# Tuning a nanobody against a UPF0033 domain protein

The starting design is a 116-residue nanobody set against a UPF0033 domain-containing protein from Hyphomicrobiales.

Target sequence: MTSIPLNLRGLKCPLPALRVRKALKGAAPGALFLVECTDPMAAIDIPNLMRETGDAIELSSSEGELLVFHIRKAAA

Starting nanobody: EVQLVESGGGLVQPGRSLTLSCAASGFLSSNATMGWYRQAPGKQRELVAAIRRSIPEYADSVKGRFTISRDNAKNSIYLQMNSLRPEDTALYYCAAFEFSLLQLYWGQGTQVTVSS

Folding the sequences together gives this model.
Amino acid sequence: MTSIPLNLRGLKCPLPALRVRKALKGAAPGALFLVECTDPMAAIDIPNLMRETGDAIELSSSEGELLVFHIRKAAA
Amino acid sequence: EVQLVESGGGLVQPGRSLTLSCAASGFLSSNATMGWYRQAPGKQRELVAAIRRSIPEYADSVKGRFTISRDNAKNSIYLQMNSLRPEDTALYYCAAFEFSLLQLYWGQGTQVTVSS
């Protein structure tokens, strides 16, 4: 399974969520993104974005400052 | 199921202070991220402050005026709001994200109105 990397390390709110929203807008259904963030606000803002767009987090993790989300573009 | 309950909202004059509280019932790990959103009438909900572990972060519009804190023993977070302005008027929501469960929780909101 091929994932599309989104390196958002160092970006601060609202930029991580805006970048994810832009990427999902252009993505085909079923596309998988590997999203990496370091902003503590992204740890809640990205899950909230998924609720708004209807796309899914399939996996999430945190290690130190690093936050990782596996995000799947939902079928319409 | 985790429930988040906000309190502390009210009507205050500009320049005054309020403290909001959010208590979680049920299990919420110390690794969960908690935060405050607000939504003014006719506007999009915006993230105001979040705290992950012991590291707080703020939206630029409230930095220097608002302080978020967390008490893990009480499973609660707080938002100290100083130097309130009419534009801070909004429904304030507590939110939490549990990484291991992929669960986002919301409170029902507490109203803050800043008016002379």

The nanobody's framework lies across a target helix, with Y37 and L47 against target I44 and D45. CDR3 reaches the neighbouring strands, where F99 rests among target S60, S61, L67 and F69, while CDR2 sits beside target P40 and M41.

Every structure here is computed and every binding outcome predicted from it, not measured. Numbering is sequential along each chain rather than by an antibody scheme, and residues are the nanobody's unless marked as the target's.

## 1. M34R

M34, in CDR1, only grazes target I44. With M34R, the nanobody is predicted to bind about as before, so the starting design remains the baseline. Arginine makes the same marginal contact and apparently adds nothing.

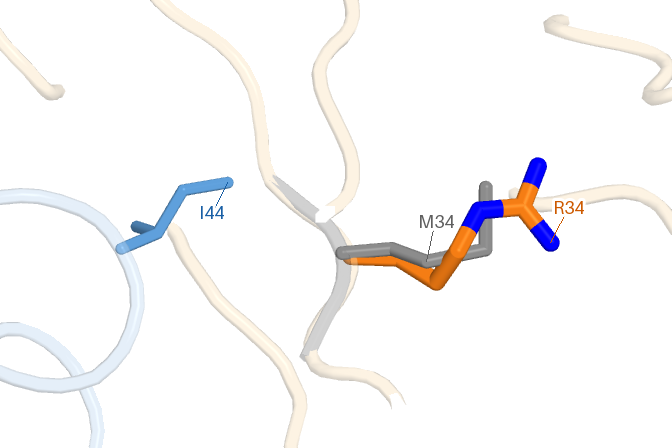
M34R beside target I44, with the old side chain gray, the new one orange and the target blue. The close-ups each come from a single predicted structure, whose polar contacts are dashed; the text goes by what most predictions agree on, which may be fewer bonds.

## 2. G35R/R53N

G35 in CDR1 brushes target I44, and R53 in CDR2 brushes target S62. If we introduce G35R/R53N, we expect far looser binding, and the baseline stands. The variant has no reliable placement. Arginine at 35 may crowd the helix, but the two edits cannot be separated.

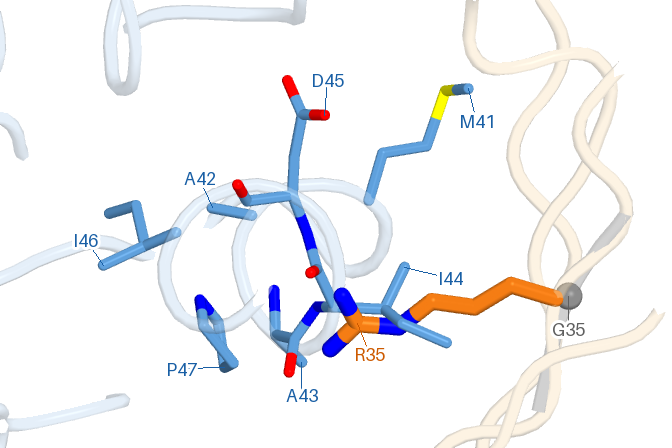
G35R laid onto the earlier design's pose, beside target M41 through P47.

## 3. A50F/F99E

A50 in CDR2 rests on target M41, while F99 contacts target A43 and the strands, with a backbone hydrogen bond to target S60. The thing to know about A50F/F99E is that it greatly weakens the predicted interaction, so it is dropped. No dependable pose emerges. Plausibly glutamate brings charge into a hydrophobic patch, phenylalanine overfills position 50, or both.

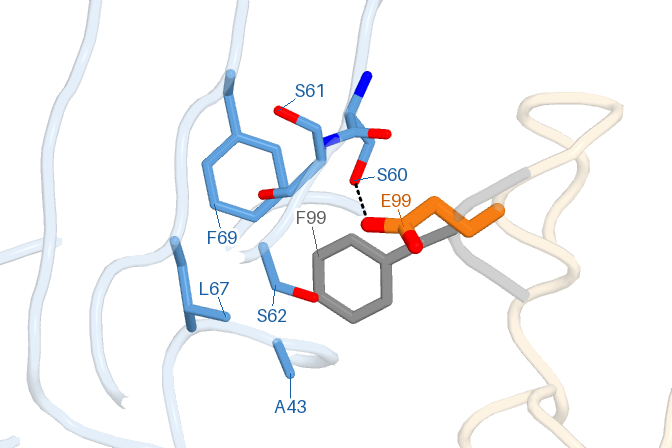
F99E among target A43, S60, S61, S62, L67 and F69.

## 4. G35S/Y58V

G35 hardly reaches target I44, and Y58 in CDR2 only skims target M41. The expected effect on affinity is severely detrimental, and neither edit is kept. The variant cannot be placed with confidence, and such faint original contacts do not explain the loss.

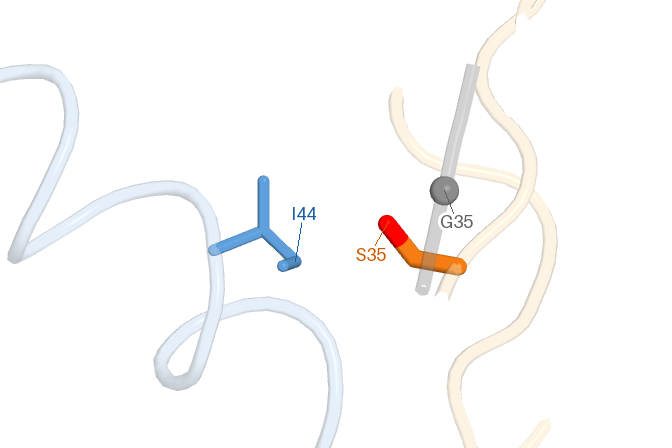
G35S beside target I44.

## 5. I55R/E57S

In CDR2, I55 grazes target P40, while E57 lies on target P40 and M41, close to the negative charge of target D39. The effect of I55R/E57S on predicted binding is positive, and this becomes the baseline.

R55 leans on target P40, forms a salt bridge with target E65 and hydrogen-bonds to the backbone of target T38. S57 keeps the old packing and hydrogen-bonds to target D39. The pair probably suits this acidic edge better, though neither edit can take sole credit.

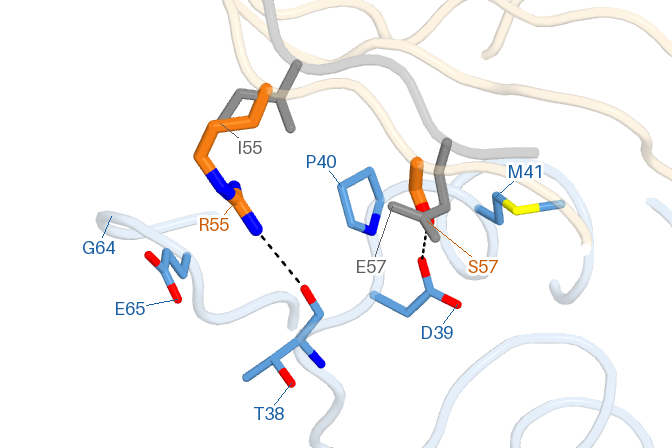
I55R/E57S with target T38, D39, P40, M41 and E65.

## 6. L102A

L102, in CDR3, lies along target I57, L59 and S60. With L102A, binding is expected to increase relative to the baseline, and the edit carries forward. Alanine touches only target I57, but F97 now reaches that residue too, and L47 and L104 pick up target I44. Trimming the side chain seems to let its neighbours settle closer.

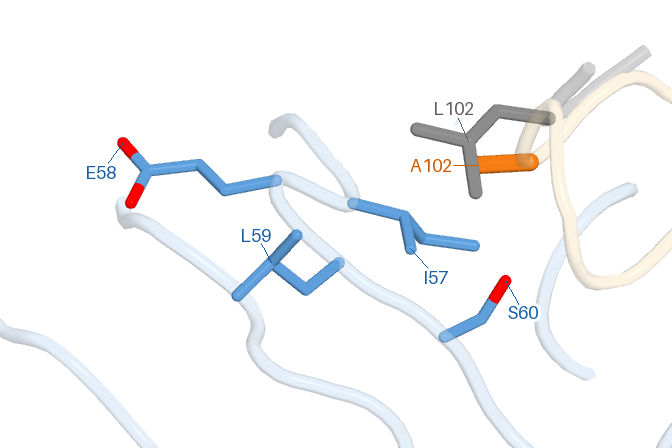
L102A along target I57, E58, L59 and S60.

## 7. R52F/R55N

R52, in CDR2, hydrogen-bonds to target S62 and the backbone of target G64, and touches target L67. R55 engages target T38, P40 and E65. Carrying R52F/R55N, the nanobody is predicted to bind much as before, and the baseline stays.

F52 rests against target P40, S62 and L67, and N55 keeps only target P40, which T33 and A50 now also meet. Added packing may offset the lost polar bonds.

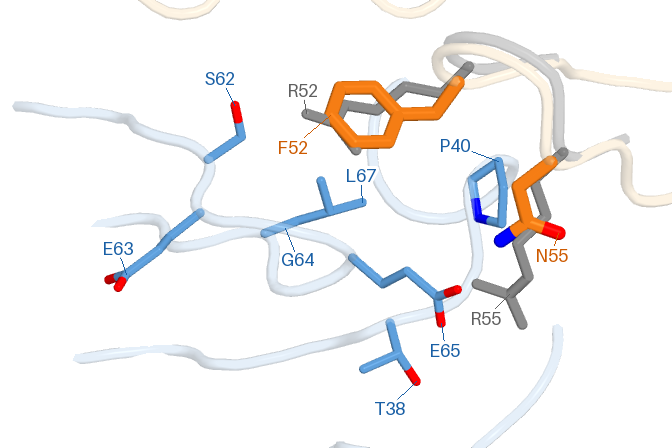
R52F/R55N with target T38, P40, S62, G64, E65 and L67.

## 8. M34R

M34R is tried on the current baseline, where methionine still just brushes target I44. If we introduce it here, we expect looser binding, so it is left out. Arginine's own contact stays marginal, but L104 loses target I44. That suggests an indirect cost that depends on the surrounding sequence.

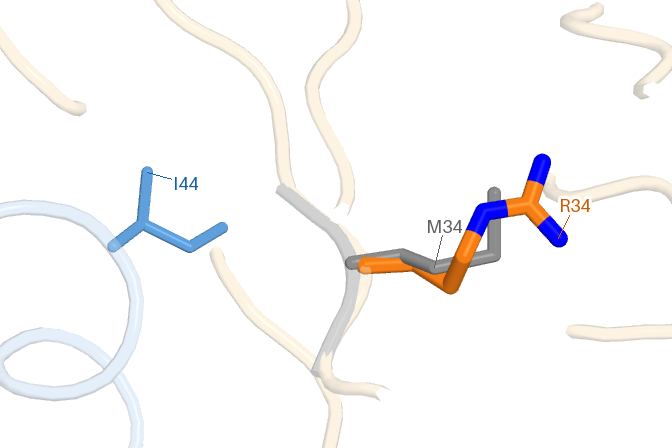
M34R next to target I44.

## 9. S57G

S57 hydrogen-bonds to target D39 and touches target P40 and M41. The thing to know about S57G is that it leaves the predicted interaction about level, so serine stays. Glycine gives up the hydrogen bond and most of the packing, and L104 slips off target I44. Serine's bond therefore looks dispensable, and losing that L104 contact is not always costly.

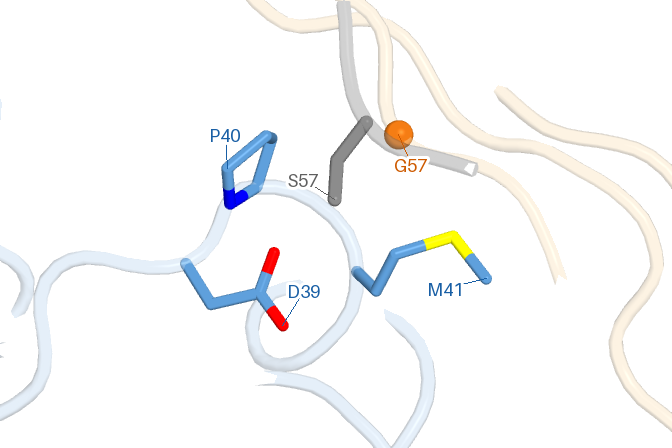
S57G beside target D39, P40 and M41.

## 10. R55I/A102L

This variant restores two starting residues, replacing R55, which engages target T38, P40 and E65, and A102, which touches target I57. The expected effect on affinity is strongly detrimental, and the baseline holds.

I55 scarcely reaches target P40. L102 spreads along target I57 through S60, while F97 loses target I57 and S60, and L47 loses target I44. Leucine again seems to hold its neighbours off, and losing arginine's bonds may add to the cost.

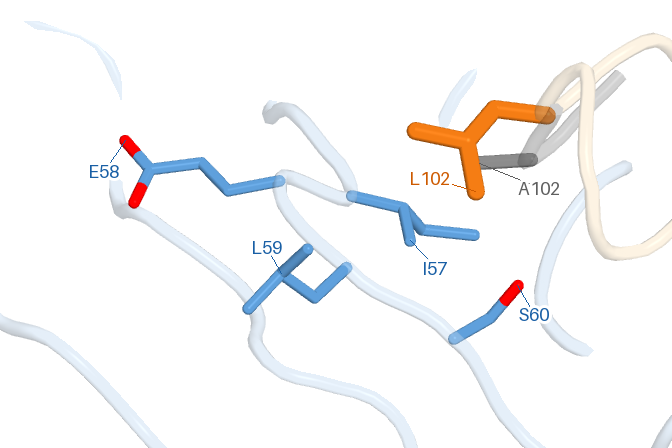
A102L along target I57 through S60.

## 11. R52F/S57L

R52 bonds to target S62 and G64, and S57 to target D39. The effect of R52F/S57L on modelled binding is sharply negative, so the variant is discarded.

Both new side chains pack against the target without those hydrogen bonds. R53 gains a bond to the backbone of target G64, but L47 loses target D45, L104 loses target I44 and W106 loses target R51. Since F52 was tolerated in variant 7, bulk at 57 is the likelier cause, though it is not isolated.

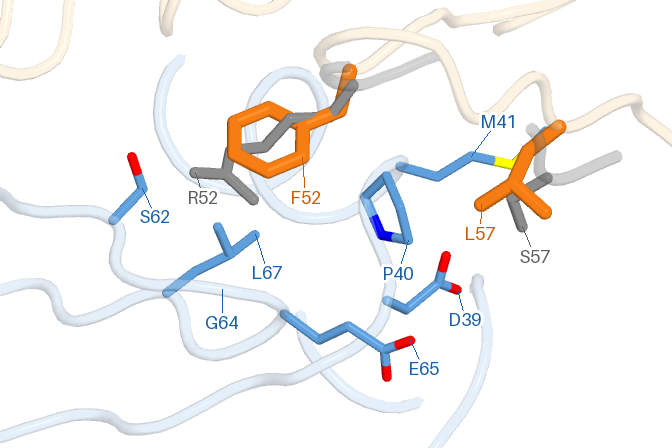
R52F/S57L with target D39, P40, M41, S62, G64 and L67.

## 12. T33V/S54T

T33 in CDR1 sits on target A43 and I44, while S54 in CDR2 has no lasting contact. With T33V/S54T, binding is expected to rise above the baseline, and both edits are kept.

V33 adds target P40, F97 gains target A43, and R45 is no longer near the like charge of target R51. Valine plausibly suits this nonpolar surface, although T54, still without a stable contact, could help indirectly.

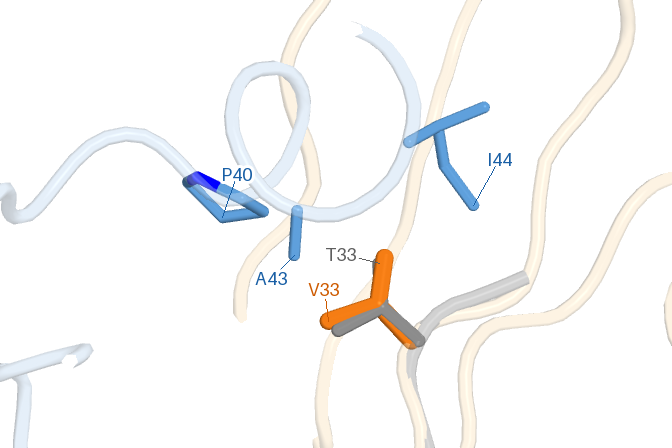
T33V against target P40, A43 and I44.

## 13. S57M

Methionine replaces S57, the hydrogen-bond partner of target D39. With S57M, the nanobody is predicted to bind less readily, and serine is retained. M57 lies on target P40 and M41 without the bond, and L47 trades target D45 for target C13. Because glycine lost that bond harmlessly, size is the more likely problem.

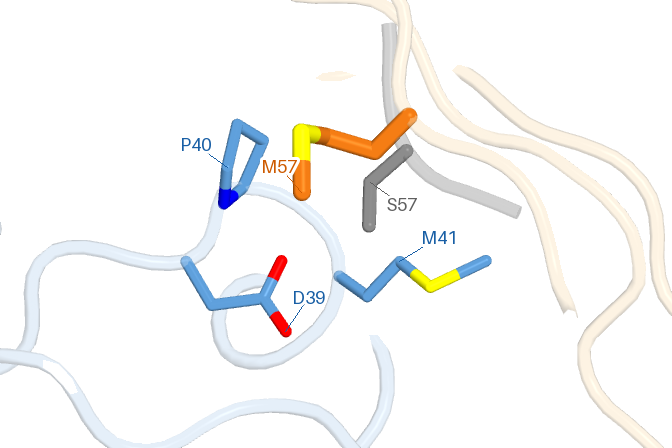
S57M beside target D39, P40 and M41.

## 14. V33P/R52S

V33 covers target P40, A43 and I44, and R52 reaches target S62, G64 and L67. If we introduce V33P/R52S, the prediction is looser binding, leaving the baseline unchanged.

P33 keeps only target A43, and S52 touches only target P40. Y37 gains a hydrogen bond to target N48, but A95 and F97 each lose a helix contact. Thinner packing or the lost bonds at 52 could be responsible.

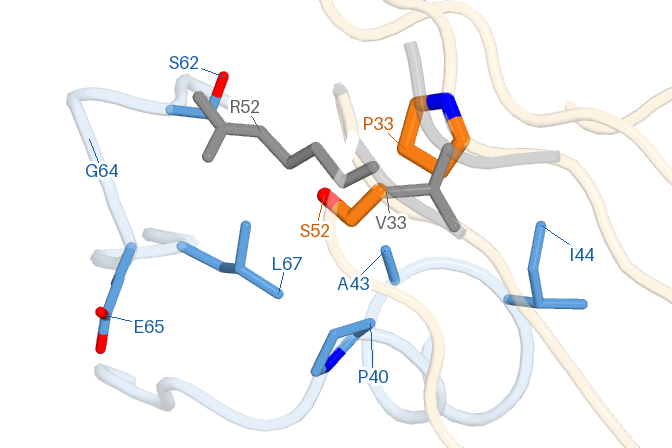
V33P/R52S with target P40, A43, I44, S62, G64 and L67.

## 15. R52Q

Here R52, with its contacts to target S62, G64 and L67, is edited alone. The thing to know about R52Q is that it strengthens the predicted interaction, making this the baseline.

Glutamine keeps the hydrogen bond to target S62 and exchanges the other contacts for target P40. N31 and R55 gain bonds to the backbones of target S62 and E65 respectively, while S57 loses target M41. A shorter polar side chain may let the loops seat more closely.

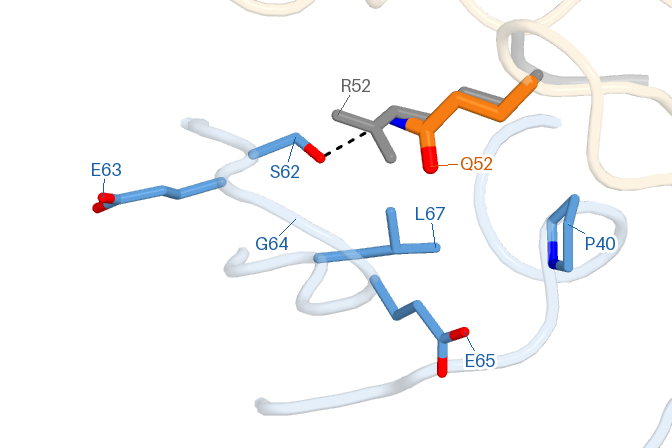
R52Q among target P40, S62, G64, E65 and L67.

## 16. A50K/L104I

A50 lies against target P40 and M41, and L104 in CDR3 against target I44, P47 and N48. The expected effect on affinity is heavily detrimental, and neither edit is adopted. There is no trustworthy pose to inspect. As in variant 3, a large residue at 50 may not fit, but isoleucine's different branching could also disturb the helix contact.

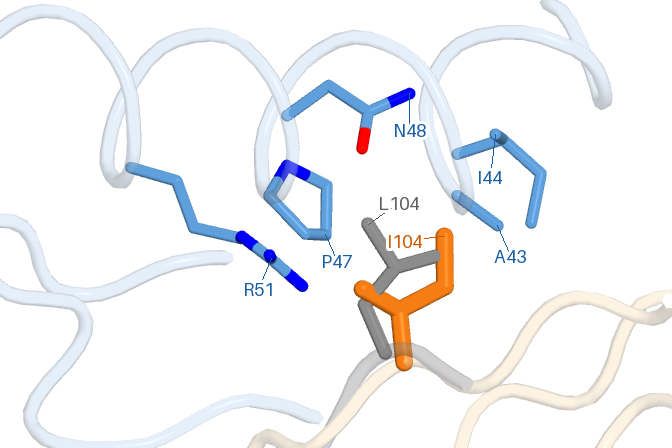
L104I near target A43, I44, P47, N48 and R51.

## The resulting design and what the target favors

The best design is variant 15, which carries T33V/R52Q/S54T/I55R/E57S/L102A. It has a confidently modelled interface and is predicted to bind far better than the start.

Final nanobody: EVQLVESGGGLVQPGRSLTLSCAASGFLSSNAVMGWYRQAPGKQRELVAAIQRTRPSYADSVKGRFTISRDNAKNSIYLQMNSLRPEDTALYYCAAFEFSLAQLYWGQGTQVTVSS

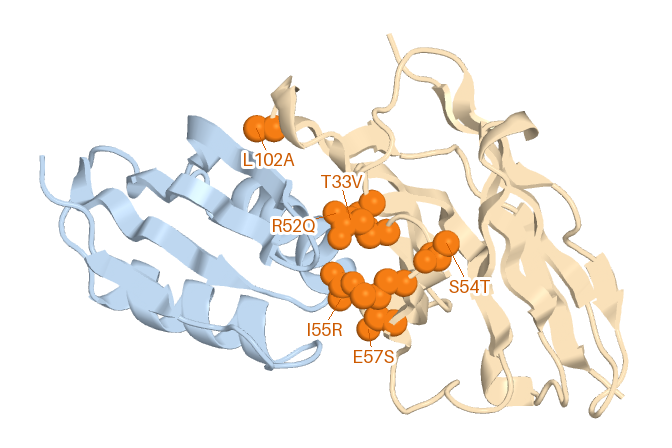
The final complex, with the target pale blue, the nanobody pale orange and the side chains that differ from the start as orange spheres.

The predictions favor a largely nonpolar face over the target helix around P40, M41 and I44, supplied by V33, Y37, L47, A50, A95 and L104, with Y37 also bonding to target D45. The aromatic F97 and F99 extend that face onto the target strands. Several of these positions were never edited, so their importance is inferred from contacts alone.

Around this core, the predictions favor modest size and well-placed polarity: alanine over leucine at 102, glutamine at 52 to meet target S62, and a small uncharged residue at 57 beside target D39. Arginine at 55 suits the target loops at T38 and E65, though it may be replaceable. Bulk at 57 and 102 is best avoided. On the less certain evidence of paired edits, so are larger residues at 35 and 50, proline at 33 and a negative charge at 99.